# Predicted effects of nanobody mutations at the surface of a bacterial N-acetyltransferase

The target surface covered by the binder was largely aromatic. Phe66 and Phe67 lay at its center, with Trp32 and Phe36 to one side and Tyr130, Tyr135 and Tyr136 to another. Charged residues were set among these rings: the acids Glu40, Asp68, Glu69 and Glu109, and the bases Arg46, Lys74 and Arg132. The target was [ribosomal protein bS18]-alanine N-acetyltransferase from an Acidobacteriota bacterium, possibly a single domain of it. The binder was a nanobody, which met this surface mainly through its three variable loops (CDR1, CDR2 and CDR3). All structures and all changes in binding given here were computed; none was measured.

Target sequence: MKTKADLEISDATADDLDAIHTLEVSCFPAPWRRDFFESELQGDSRLHLVARRDGSVVAYVFAMWFFDEMHVNKIAVAESERRKGIADALMDRCLEFARTNGISTVSLEVRQSNSGAQAFYEHLDFEPTYIRPRYYPDGEAAVVMVRHLPW

Starting design: QVQLVESGGGLVQAGGSLRLACIASGRSLSEYPNAWFRQAPGKEREFVAAIRQFTGSTYYGESVKGRFTISRDNAKNTVYLQMNRLKPEDTAVYFCAAVDLDPEYRNENGDLFFWGQGTQVTVSS

Computed backbone of the complex, before any changes:
């Protein structure tokens, strides 16, 4: 079994776009367009990370912030690589970046039905705050979860 | 998805005060950081003030700090800009904004901001 210790996490670049989009299409029923990822890579106030195993992109996270409030827009892990601590490693990097850069909150959406993901984020000290009704394309609500950072 | 309508603009003498309001519909303003921007004729749109989504703390542009106050009334789904000690340099169209940090459900253009239509503020000397 491969662990997060075998991962290489780095900033996403334009060279990663095809791999990121391939994962996005495989992970989500309503994937972002490739050109939207491209425009996000060029944006200010962004954090974009990929996780690689043996040179292959197996996960990514895209986040942005306004002043000191960060939002995790997308996090995805290749299906074959799930339950190996990769999402935890990516989130640890987001939280450390937030802490180092004076960001006071990190927020995200999770499907209301996805109790596993909600428990994962609660373990990372995120708390549910409110519901966005009919947030996902199939009409499911999202739970908005937030973590307040010290300071 | 969120729709914003500004009001409260007008003509005021230098040294005077105005209170702008931005009423939201479609979604709660508490789902977003909220901001005010302004645009004087022939100039770029300029940041004025913001209120944070989760903490409610505020930020101000240097040219308005100490004179302007942003606030939010969630029960009325309204964000306000109290403008005191107005100067001719404050003359501009003022825009309310909601900042959508999740682009998945932003408008088709992928815009970070949902904008109101603006309200004119004119400060005479």
């Amino acid at each position: 079994m491969k662990t997060k210790a075998d991962l290489e996490i780095s900033d996403a670049t334009a060279d990663d776009l095809d791999a990121i989009h391939t994962l996005e299409v495989s992970c989500f029923p309503a994937p972002w367009r490739r050109d939207f990822f491209e425009s996000e890579l060029q944006g200010d106030s962004r954090l974009h990370l990929v996780a690689r195993r043996d040179g292959s992109v197996v996960a990514y996270v895209f986040a942005m912030w306004f002043f000191d409030e960060m939002h995790v827009n997308k996090i995805a892990v290749a299906e074959s690589e799930r339950r190996k601590g990769i999402a935890d490693a990516l989130m640890d990097r987001c939280l450390e970046f937030a802490r180092t850069n004076g960001i006071s909150t990190v927020s995200l959406e999770v499907r209301q039905s996805n109790s596993g993901a909600q428990a994962f984020y609660e373990h990372l000290d995120f708390e549910p705050t409110y519901i966005r009704p009919r947030y996902y394309p199939d009409g499911e609500a999202a739970v908005v979860m937030v973590r307040h950072l010290p300071w | 998805q969120v729709q914003l309508v500004e009001s409260g603009g007008g003509l005021v003498q230098a040294g005077g005060s105005l209170r702008l309001a931005c009423i939201a519909s479609g979604r709660s303003l508490s789902e977003y950081p909220n901001a005010w921007f302004r645009q004087a004729p022939g100039k770029e749109r300029e940041f004025v003030a913001a209120i944070r989504q989760f903490t409610g703390s505020t930020y101000y542009g240097e040219s308005v700090k100490g004179r302007f106050t942003i606030s939010r009334d969630n029960a009325k789904n309204t964000v306000y800009l109290q403008m005191n000690r107005l100067k001719p340099e404050d003359t501009a169209v003022y825009f309310c904004a909601a900042v959508d940090l999740d682009p998945e459900y932003r408008n088709e253009n992928g815009d970070l901001f949902f904008w109101g239509q603006g309200t004119q503020v004119t400060v005479s000397s």

Residues were numbered sequentially along each chain, not by an antibody scheme. The starting design was the first incumbent, and each trial was compared with the incumbent of the moment.

Trial 1. Arg27→Lys/Arg52→Tyr/Tyr105→Lys changed all three variable loops. Arg27 (CDR1) sat near the target's Arg132, a like charge. Arg52 (CDR2) formed a salt bridge with Asp68 and a hydrogen bond to Ser104. Tyr105 (CDR3) lay against Tyr135, Tyr136 and Pro137. Predicted entry for the triple mutation, binder against the target: a large regression from the incumbent, which was kept. The model gave no trustworthy placement, so new contacts could not be described, nor could the loss be assigned to one mutation.

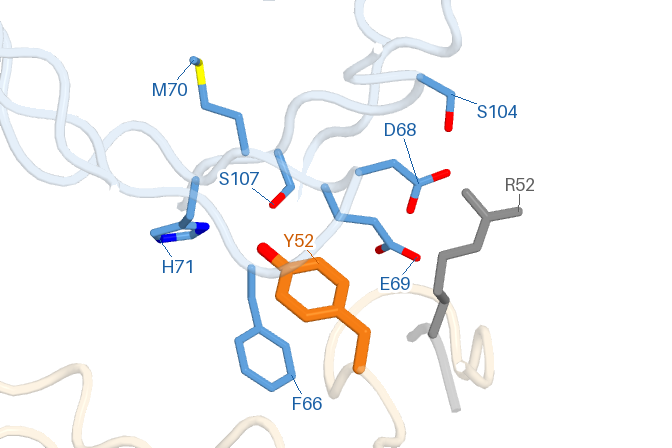
Arg52→Tyr in close-up, with target residues Asp68, Glu69 and Ser104 among those drawn; the old side chain is gray, the new one orange and the target blue. Here and below, any dashes link polar atoms that lie close in one sampled model; the text counts only contacts that most of the models share.

Trial 2. Phe54→Ile altered the CDR2 residue whose ring lay against the target's Glu69, Thr105, Ser107 and Val146, and whose backbone hydrogen-bonded to Glu69. The predicted consequence of Phe54→Ile was greatly weakened binding, and the mutation was dropped. No reliable pose was obtained. Isoleucine is greasy but smaller and not aromatic, so it probably filled this site less well.

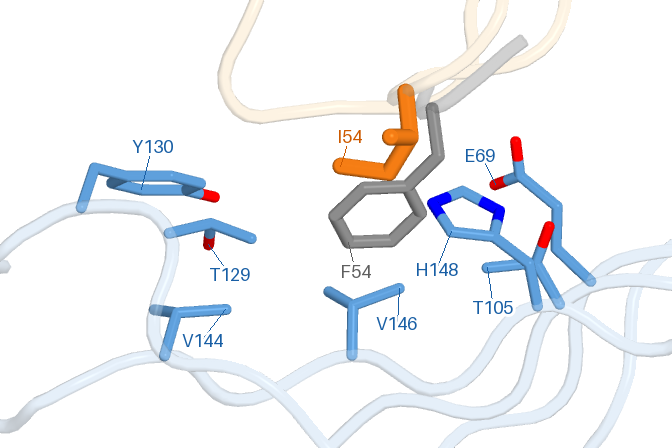
Phe54→Ile in close-up, with target residues Glu69, Thr105 and Val146 among those drawn.

Trial 3. Glu31→Ala removed a CDR1 acid that formed a salt bridge with the target's Arg132 and lay against Tyr130. With Glu31→Ala introduced, the complex with the target was predicted to be much weaker, and the incumbent stood. The modelled position of the variant was too uncertain to read contacts from. Alanine has no charge to pair with Arg132, which may explain the loss.

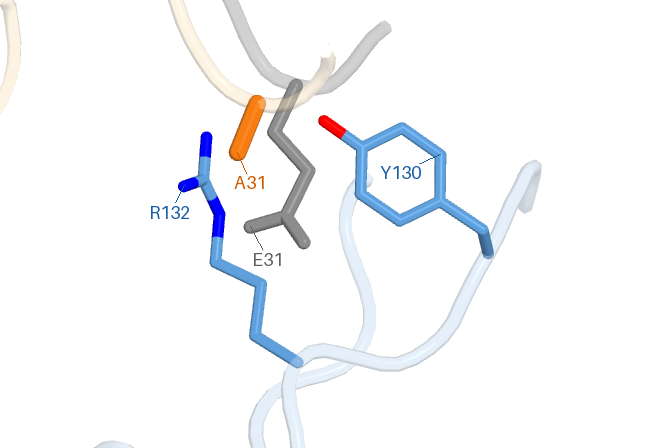
Glu31→Ala in close-up, with target residues Tyr130 and Arg132.

Trial 4. Pro33→Leu affected a CDR1 residue resting on the target's Phe66. Relative to the incumbent, Pro33→Leu was predicted to make the nanobody a far poorer binder of the target, and it was not carried forward. The pose could not be trusted. Both residues are greasy, so the likelier problem was leucine's larger, more flexible side chain.

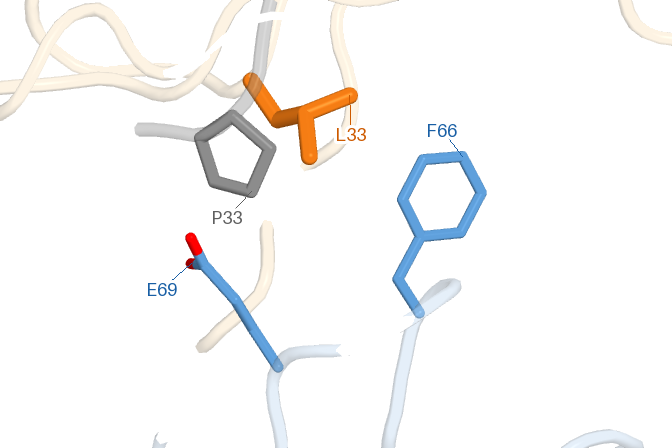
Pro33→Leu in close-up, with target residues Phe66 and Glu69.

Trial 5. Arg52→Tyr, one part of trial 1, was tested alone. The arginine lay along the target's Asp68 and Glu69, with its salt bridge to Asp68 and hydrogen bond to Ser104. In the Arg52→Tyr variant, recognition of the target was predicted to be far poorer than in the incumbent, which remained in place. Again the model did not settle on a dependable pose. A bulky aromatic ring may have suited this acidic spot badly.

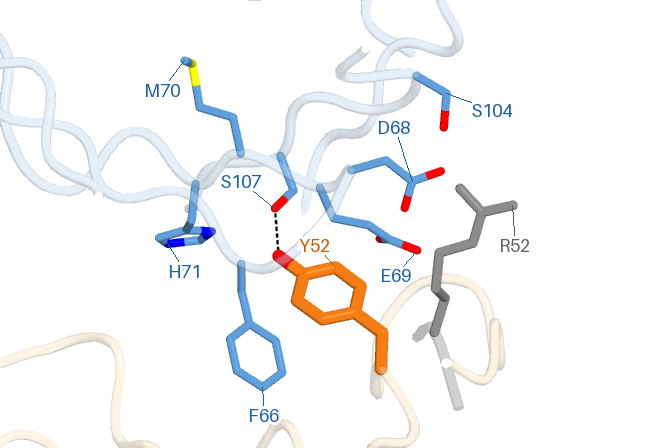
Arg52→Tyr as a single mutation in close-up, with target residues Asp68, Glu69 and Ser104 among those drawn.

Trial 6. Arg52→Trp/Tyr59→Ile/Leu112→Tyr combined two CDR2 changes with one in CDR3. Arg52 had the contacts described above, Tyr59 lay on the target's Phe67, and Leu112 lay on Met64. With the three mutations present, the binder's hold on the target was predicted to loosen greatly, and they were discarded. No new contacts could be assigned. Tryptophan, like tyrosine, put a large ring at position 52, but the shares of the three changes could not be separated.

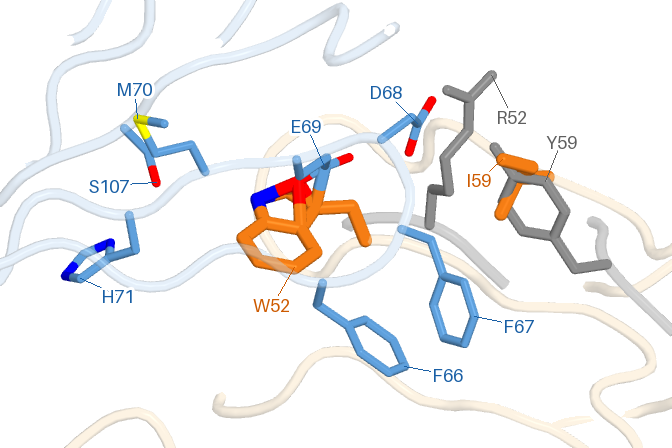
Arg52→Trp and Tyr59→Ile in close-up, with target residues Phe67, Asp68 and Glu69 among those drawn.

Trial 7. Arg27→Met/Phe54→Ile/Pro103→Asp spanned all three loops. Arg27 was close to the target's Arg132, Phe54 filled the site around Glu69, Thr105 and Val146, and Pro103 (CDR3) touched Trp32, Phe36 and Asn73. Predicted entry for this combination, binder against the target: a large regression from the incumbent, which was retained. The variant had no dependable pose. Phe54→Ile alone had already been predicted to cost heavily; what the other two added was unknown.

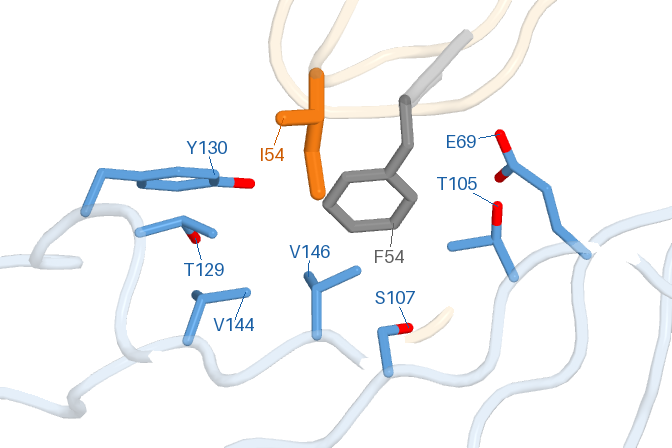
Phe54→Ile in close-up, with target residues Glu69, Thr105 and Val146 among those drawn.

Trial 8. Arg52→Tyr/Phe54→Ser/Tyr59→Met changed three CDR2 residues. Arg52 paired with the target's Asp68, Phe54 packed around Glu69 and Val146, and Tyr59 covered Phe67. The predicted consequence of the three mutations was greatly weakened binding, and the incumbent was unchanged. Contacts could not be read with confidence. Serine is small and polar, a probable poor substitute for phenylalanine, although Arg52→Tyr was already predicted to be harmful by itself.

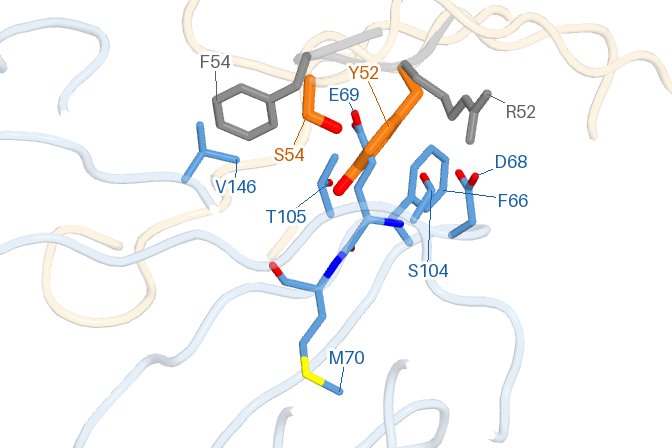
Arg52→Tyr and Phe54→Ser laid onto the earlier design's pose, with target residues Asp68, Glu69 and Val146 among those drawn.

Trial 9. Glu104→Tyr replaced a CDR3 acid that formed a salt bridge with the target's Lys74 and lay against Trp32. With Glu104→Tyr introduced, the complex with the target was predicted to be tighter, and the variant became the incumbent. Tyr104 now lay against Tyr135, Tyr136 and Pro137. An aromatic side chain probably suited this ring-rich patch better than an acid, despite the lost salt bridge.

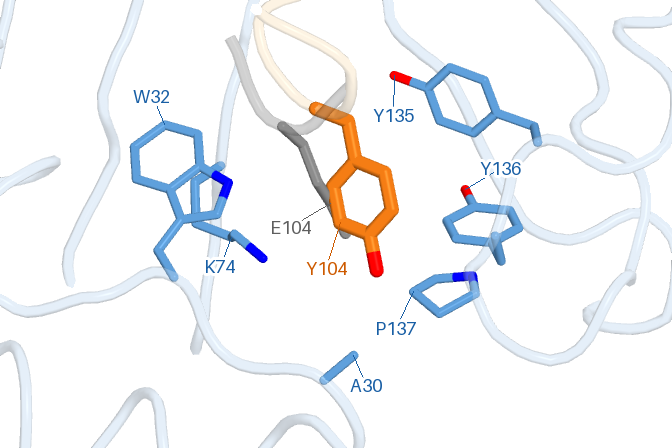
Glu104→Tyr in close-up, with target residues Trp32, Lys74, Tyr135 and Tyr136 among those drawn.

Trial 10. Tyr59→Glu/Tyr104→Trp/Phe113→Pro was built on the new incumbent. Tyr59 lay on the target's Phe67, Tyr104 on Tyr135, Tyr136 and Pro137, and Phe113 (CDR3) on Phe66. Relative to the incumbent, the triple mutation was predicted to make a far poorer binder of the target, and it was rejected. Glu59 still touched Phe67, Trp104 met Ala30 and Pro137, and Pro113 made no lasting contact. Losing the phenylalanine ring over Phe66 may have contributed, but no single change could be blamed.

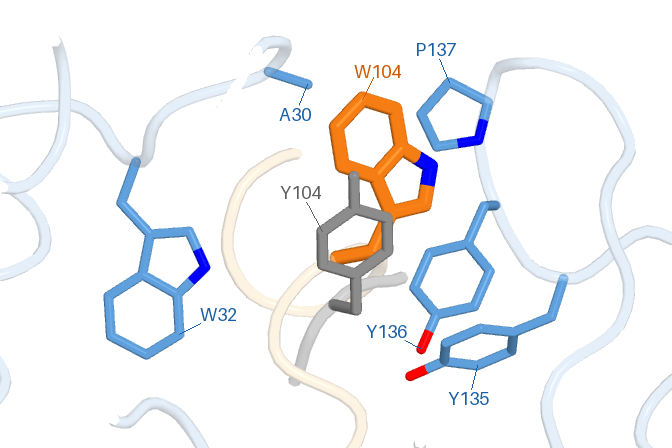
Tyr104→Trp in close-up, with target residues Ala30, Tyr135, Tyr136 and Pro137 among those drawn.

Trial 11. Tyr105→Arg/Arg106→Tyr/Leu112→Pro altered CDR3. In the incumbent, Tyr105 had no stable target contact, Arg106 formed a salt bridge with the target's Glu40, and Leu112 lay on Met64. In the triple variant, recognition of the target was predicted to be far poorer than in the incumbent, which was kept. Arg105 only grazed Tyr135; Tyr106 touched Phe36 and Met64 and hydrogen-bonded to Asn73; Pro112 stayed on Met64. The lost charge pairing with Glu40 was one plausible cause among three changes.

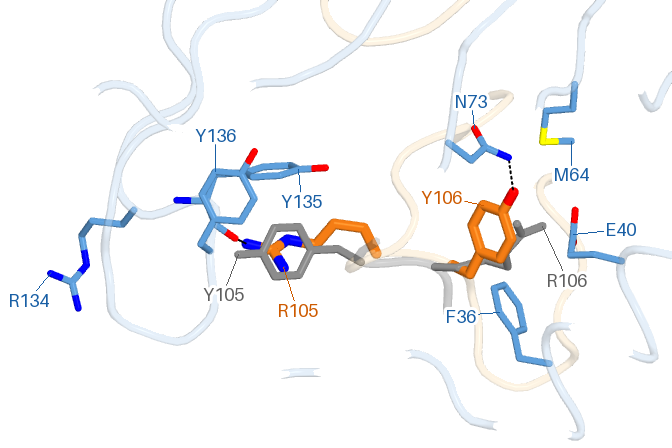
Tyr105→Arg and Arg106→Tyr in close-up, with target residues Glu40, Met64, Asn73 and Tyr135 among those drawn.

Trial 12. Arg27→Leu/Leu101→Ile/Asp102→Asn changed CDR1 and CDR3. Arg27 made only marginal contact near the target's Arg132, Leu101 lay on Met64 and His71, and Asp102 formed a salt bridge with Arg132. With these mutations present, the binder's hold on the target was predicted to stay about the same, and the incumbent was not replaced. Ile101 kept its contacts, and Asn102 hydrogen-bonded to Glu109 and Tyr135. Arg106 lost its salt bridge with Glu40, while Tyr59 gained a hydrogen bond to Asp68; such gains and losses may have roughly balanced.

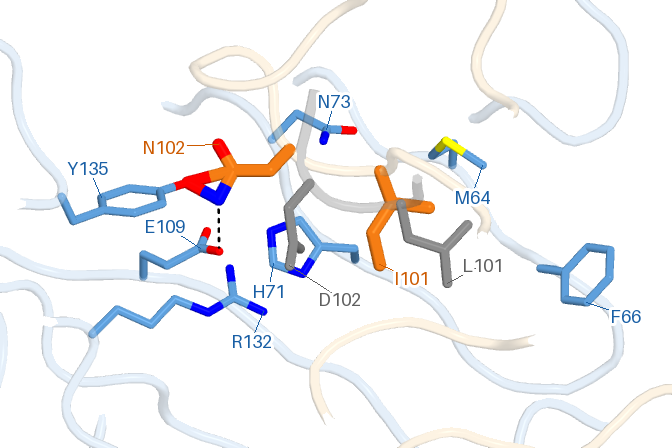
Leu101→Ile and Asp102→Asn in close-up, with target residues Met64, His71, Glu109 and Arg132 among those drawn.

Trial 13. Val99→Ile enlarged a CDR3 side chain resting on the target's Phe66. Predicted entry for Val99→Ile, binder against the target: essentially no change from the incumbent, which stayed in place. Ile99 still lay on Phe66. The two side chains are similar in size and greasiness, which probably accounts for the result.

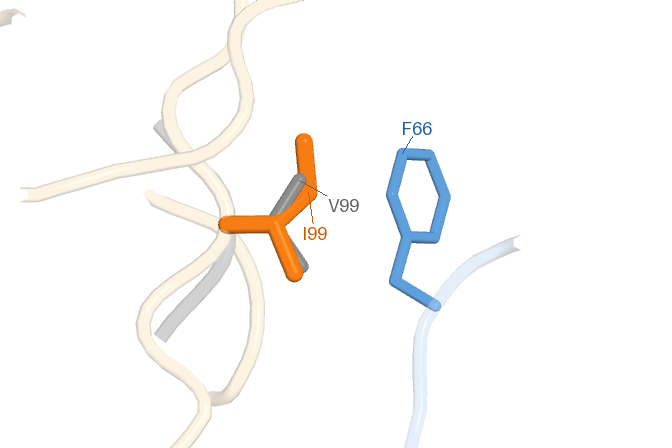
Val99→Ile in close-up, with target residue Phe66.

Trial 14. Leu101→Ala/Pro103→Gln/Tyr104→Gln changed three CDR3 residues. Leu101 lay on the target's Met64 and His71, Pro103 on Trp32 and Asn73, and Tyr104 on Tyr135, Tyr136 and Pro137. The predicted consequence of the combination was greatly weakened binding, and it was abandoned. No credible pose emerged. Together the mutations removed greasy and aromatic surface, a likely handicap here, though their separate effects were not resolved.

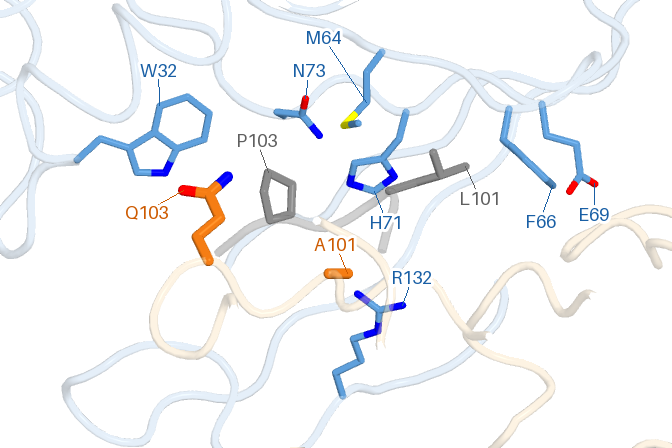
Leu101→Ala and Pro103→Gln laid onto the earlier design's pose, with target residues Trp32, Met64, His71 and Asn73 among those drawn.

Trial 15. Tyr32→Phe/Asp102→Ser/Tyr105→Ser combined one CDR1 change with two in CDR3. Tyr32 and Tyr105 had no stable target contact, and Asp102 formed a salt bridge with the target's Arg132. With these mutations introduced, the complex with the target was predicted to be tighter, and all three were carried forward. Ser102 hydrogen-bonded to Glu109 and Arg132, and Ser105 to Arg132. Tyr104 gained hydrogen bonds to Lys74 and the backbone of Ala30. Small polar side chains may have suited this charged edge, but the gain belonged to the set; Phe32 still touched nothing.

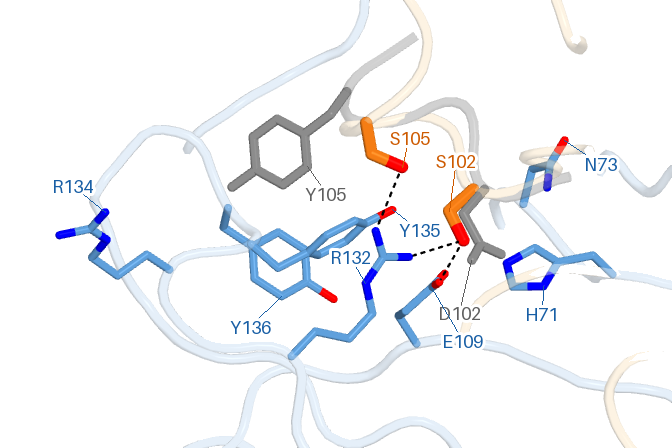
Asp102→Ser and Tyr105→Ser in close-up, with target residues Glu109, Arg132 and Tyr135 among those drawn.

Trial 16. Arg52→Gly removed the CDR2 side chain that formed a salt bridge with the target's Asp68 and lay along Glu69. Relative to the incumbent, Arg52→Gly was predicted to make the nanobody a better binder of the target, and it became the incumbent. Gly52 made only slight contact with Glu69, while the neighboring Thr55 gained hydrogen bonds to Asp68 and Glu69. The smaller residue may have given Thr55 room to engage these acids.

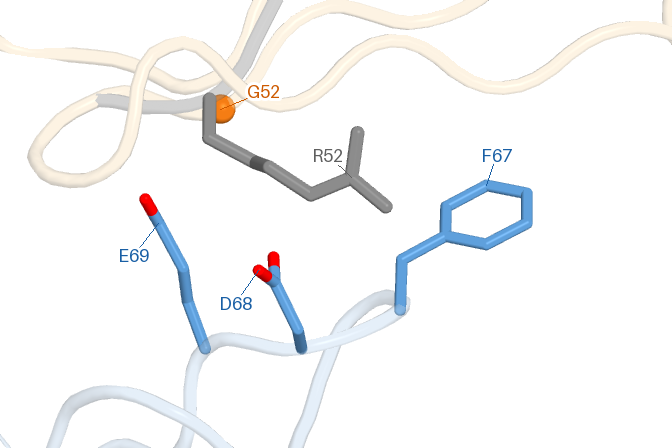
Arg52→Gly in close-up, with target residues Phe67, Asp68 and Glu69.

The variant from trial 16 was the best design overall. It carried Tyr32→Phe, Arg52→Gly, Asp102→Ser, Glu104→Tyr and Tyr105→Ser, and was predicted to bind far better than the starting design.

Final design: QVQLVESGGGLVQAGGSLRLACIASGRSLSEFPNAWFRQAPGKEREFVAAIGQFTGSTYYGESVKGRFTISRDNAKNTVYLQMNRLKPEDTAVYFCAAVDLSPYSRNENGDLFFWGQGTQVTVSS

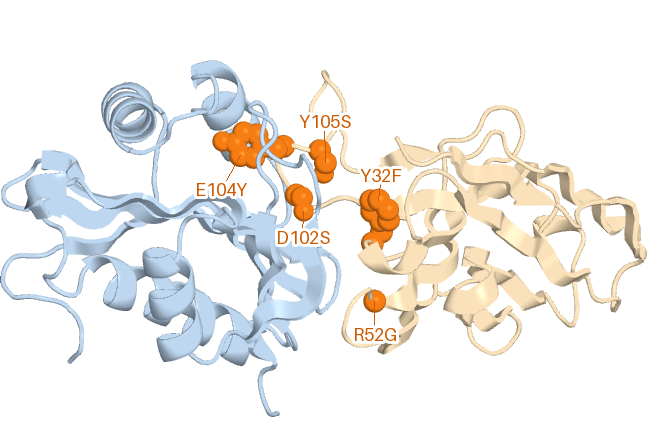
The whole final complex, with the target pale blue, the binder pale orange and the side chains that differ from the start shown as orange spheres.

What the target wanted from a binder, as far as the predictions showed, was greasy and aromatic cover at the center and well-placed polar groups around it. Position 54 favored phenylalanine: isoleucine failed alone, and serine failed in a combination. Position 33 favored proline over leucine, and position 99 accepted valine or isoleucine against Phe66. Position 104 favored tyrosine over glutamate; tryptophan and glutamine appeared only in losing combinations, so their own effects stayed uncertain.

Position 31 favored an acid facing Arg132. Position 52 disfavored large aromatic rings and, in the later background, favored glycine over arginine, so a salt bridge there was not essential. Serine at 102 and 105 was favored only as part of a set. Keeping Tyr59, Leu101, Pro103, Arg106, Leu112 and Phe113 was the cautious choice: most replacements there came in losing combinations, although isoleucine at 101 was tolerated in a neutral one. The predictions thus advised against trimming the central greasy contacts, placing bulky rings beside Asp68 and Glu69, or keeping a salt bridge for its own sake where another side chain fitted better.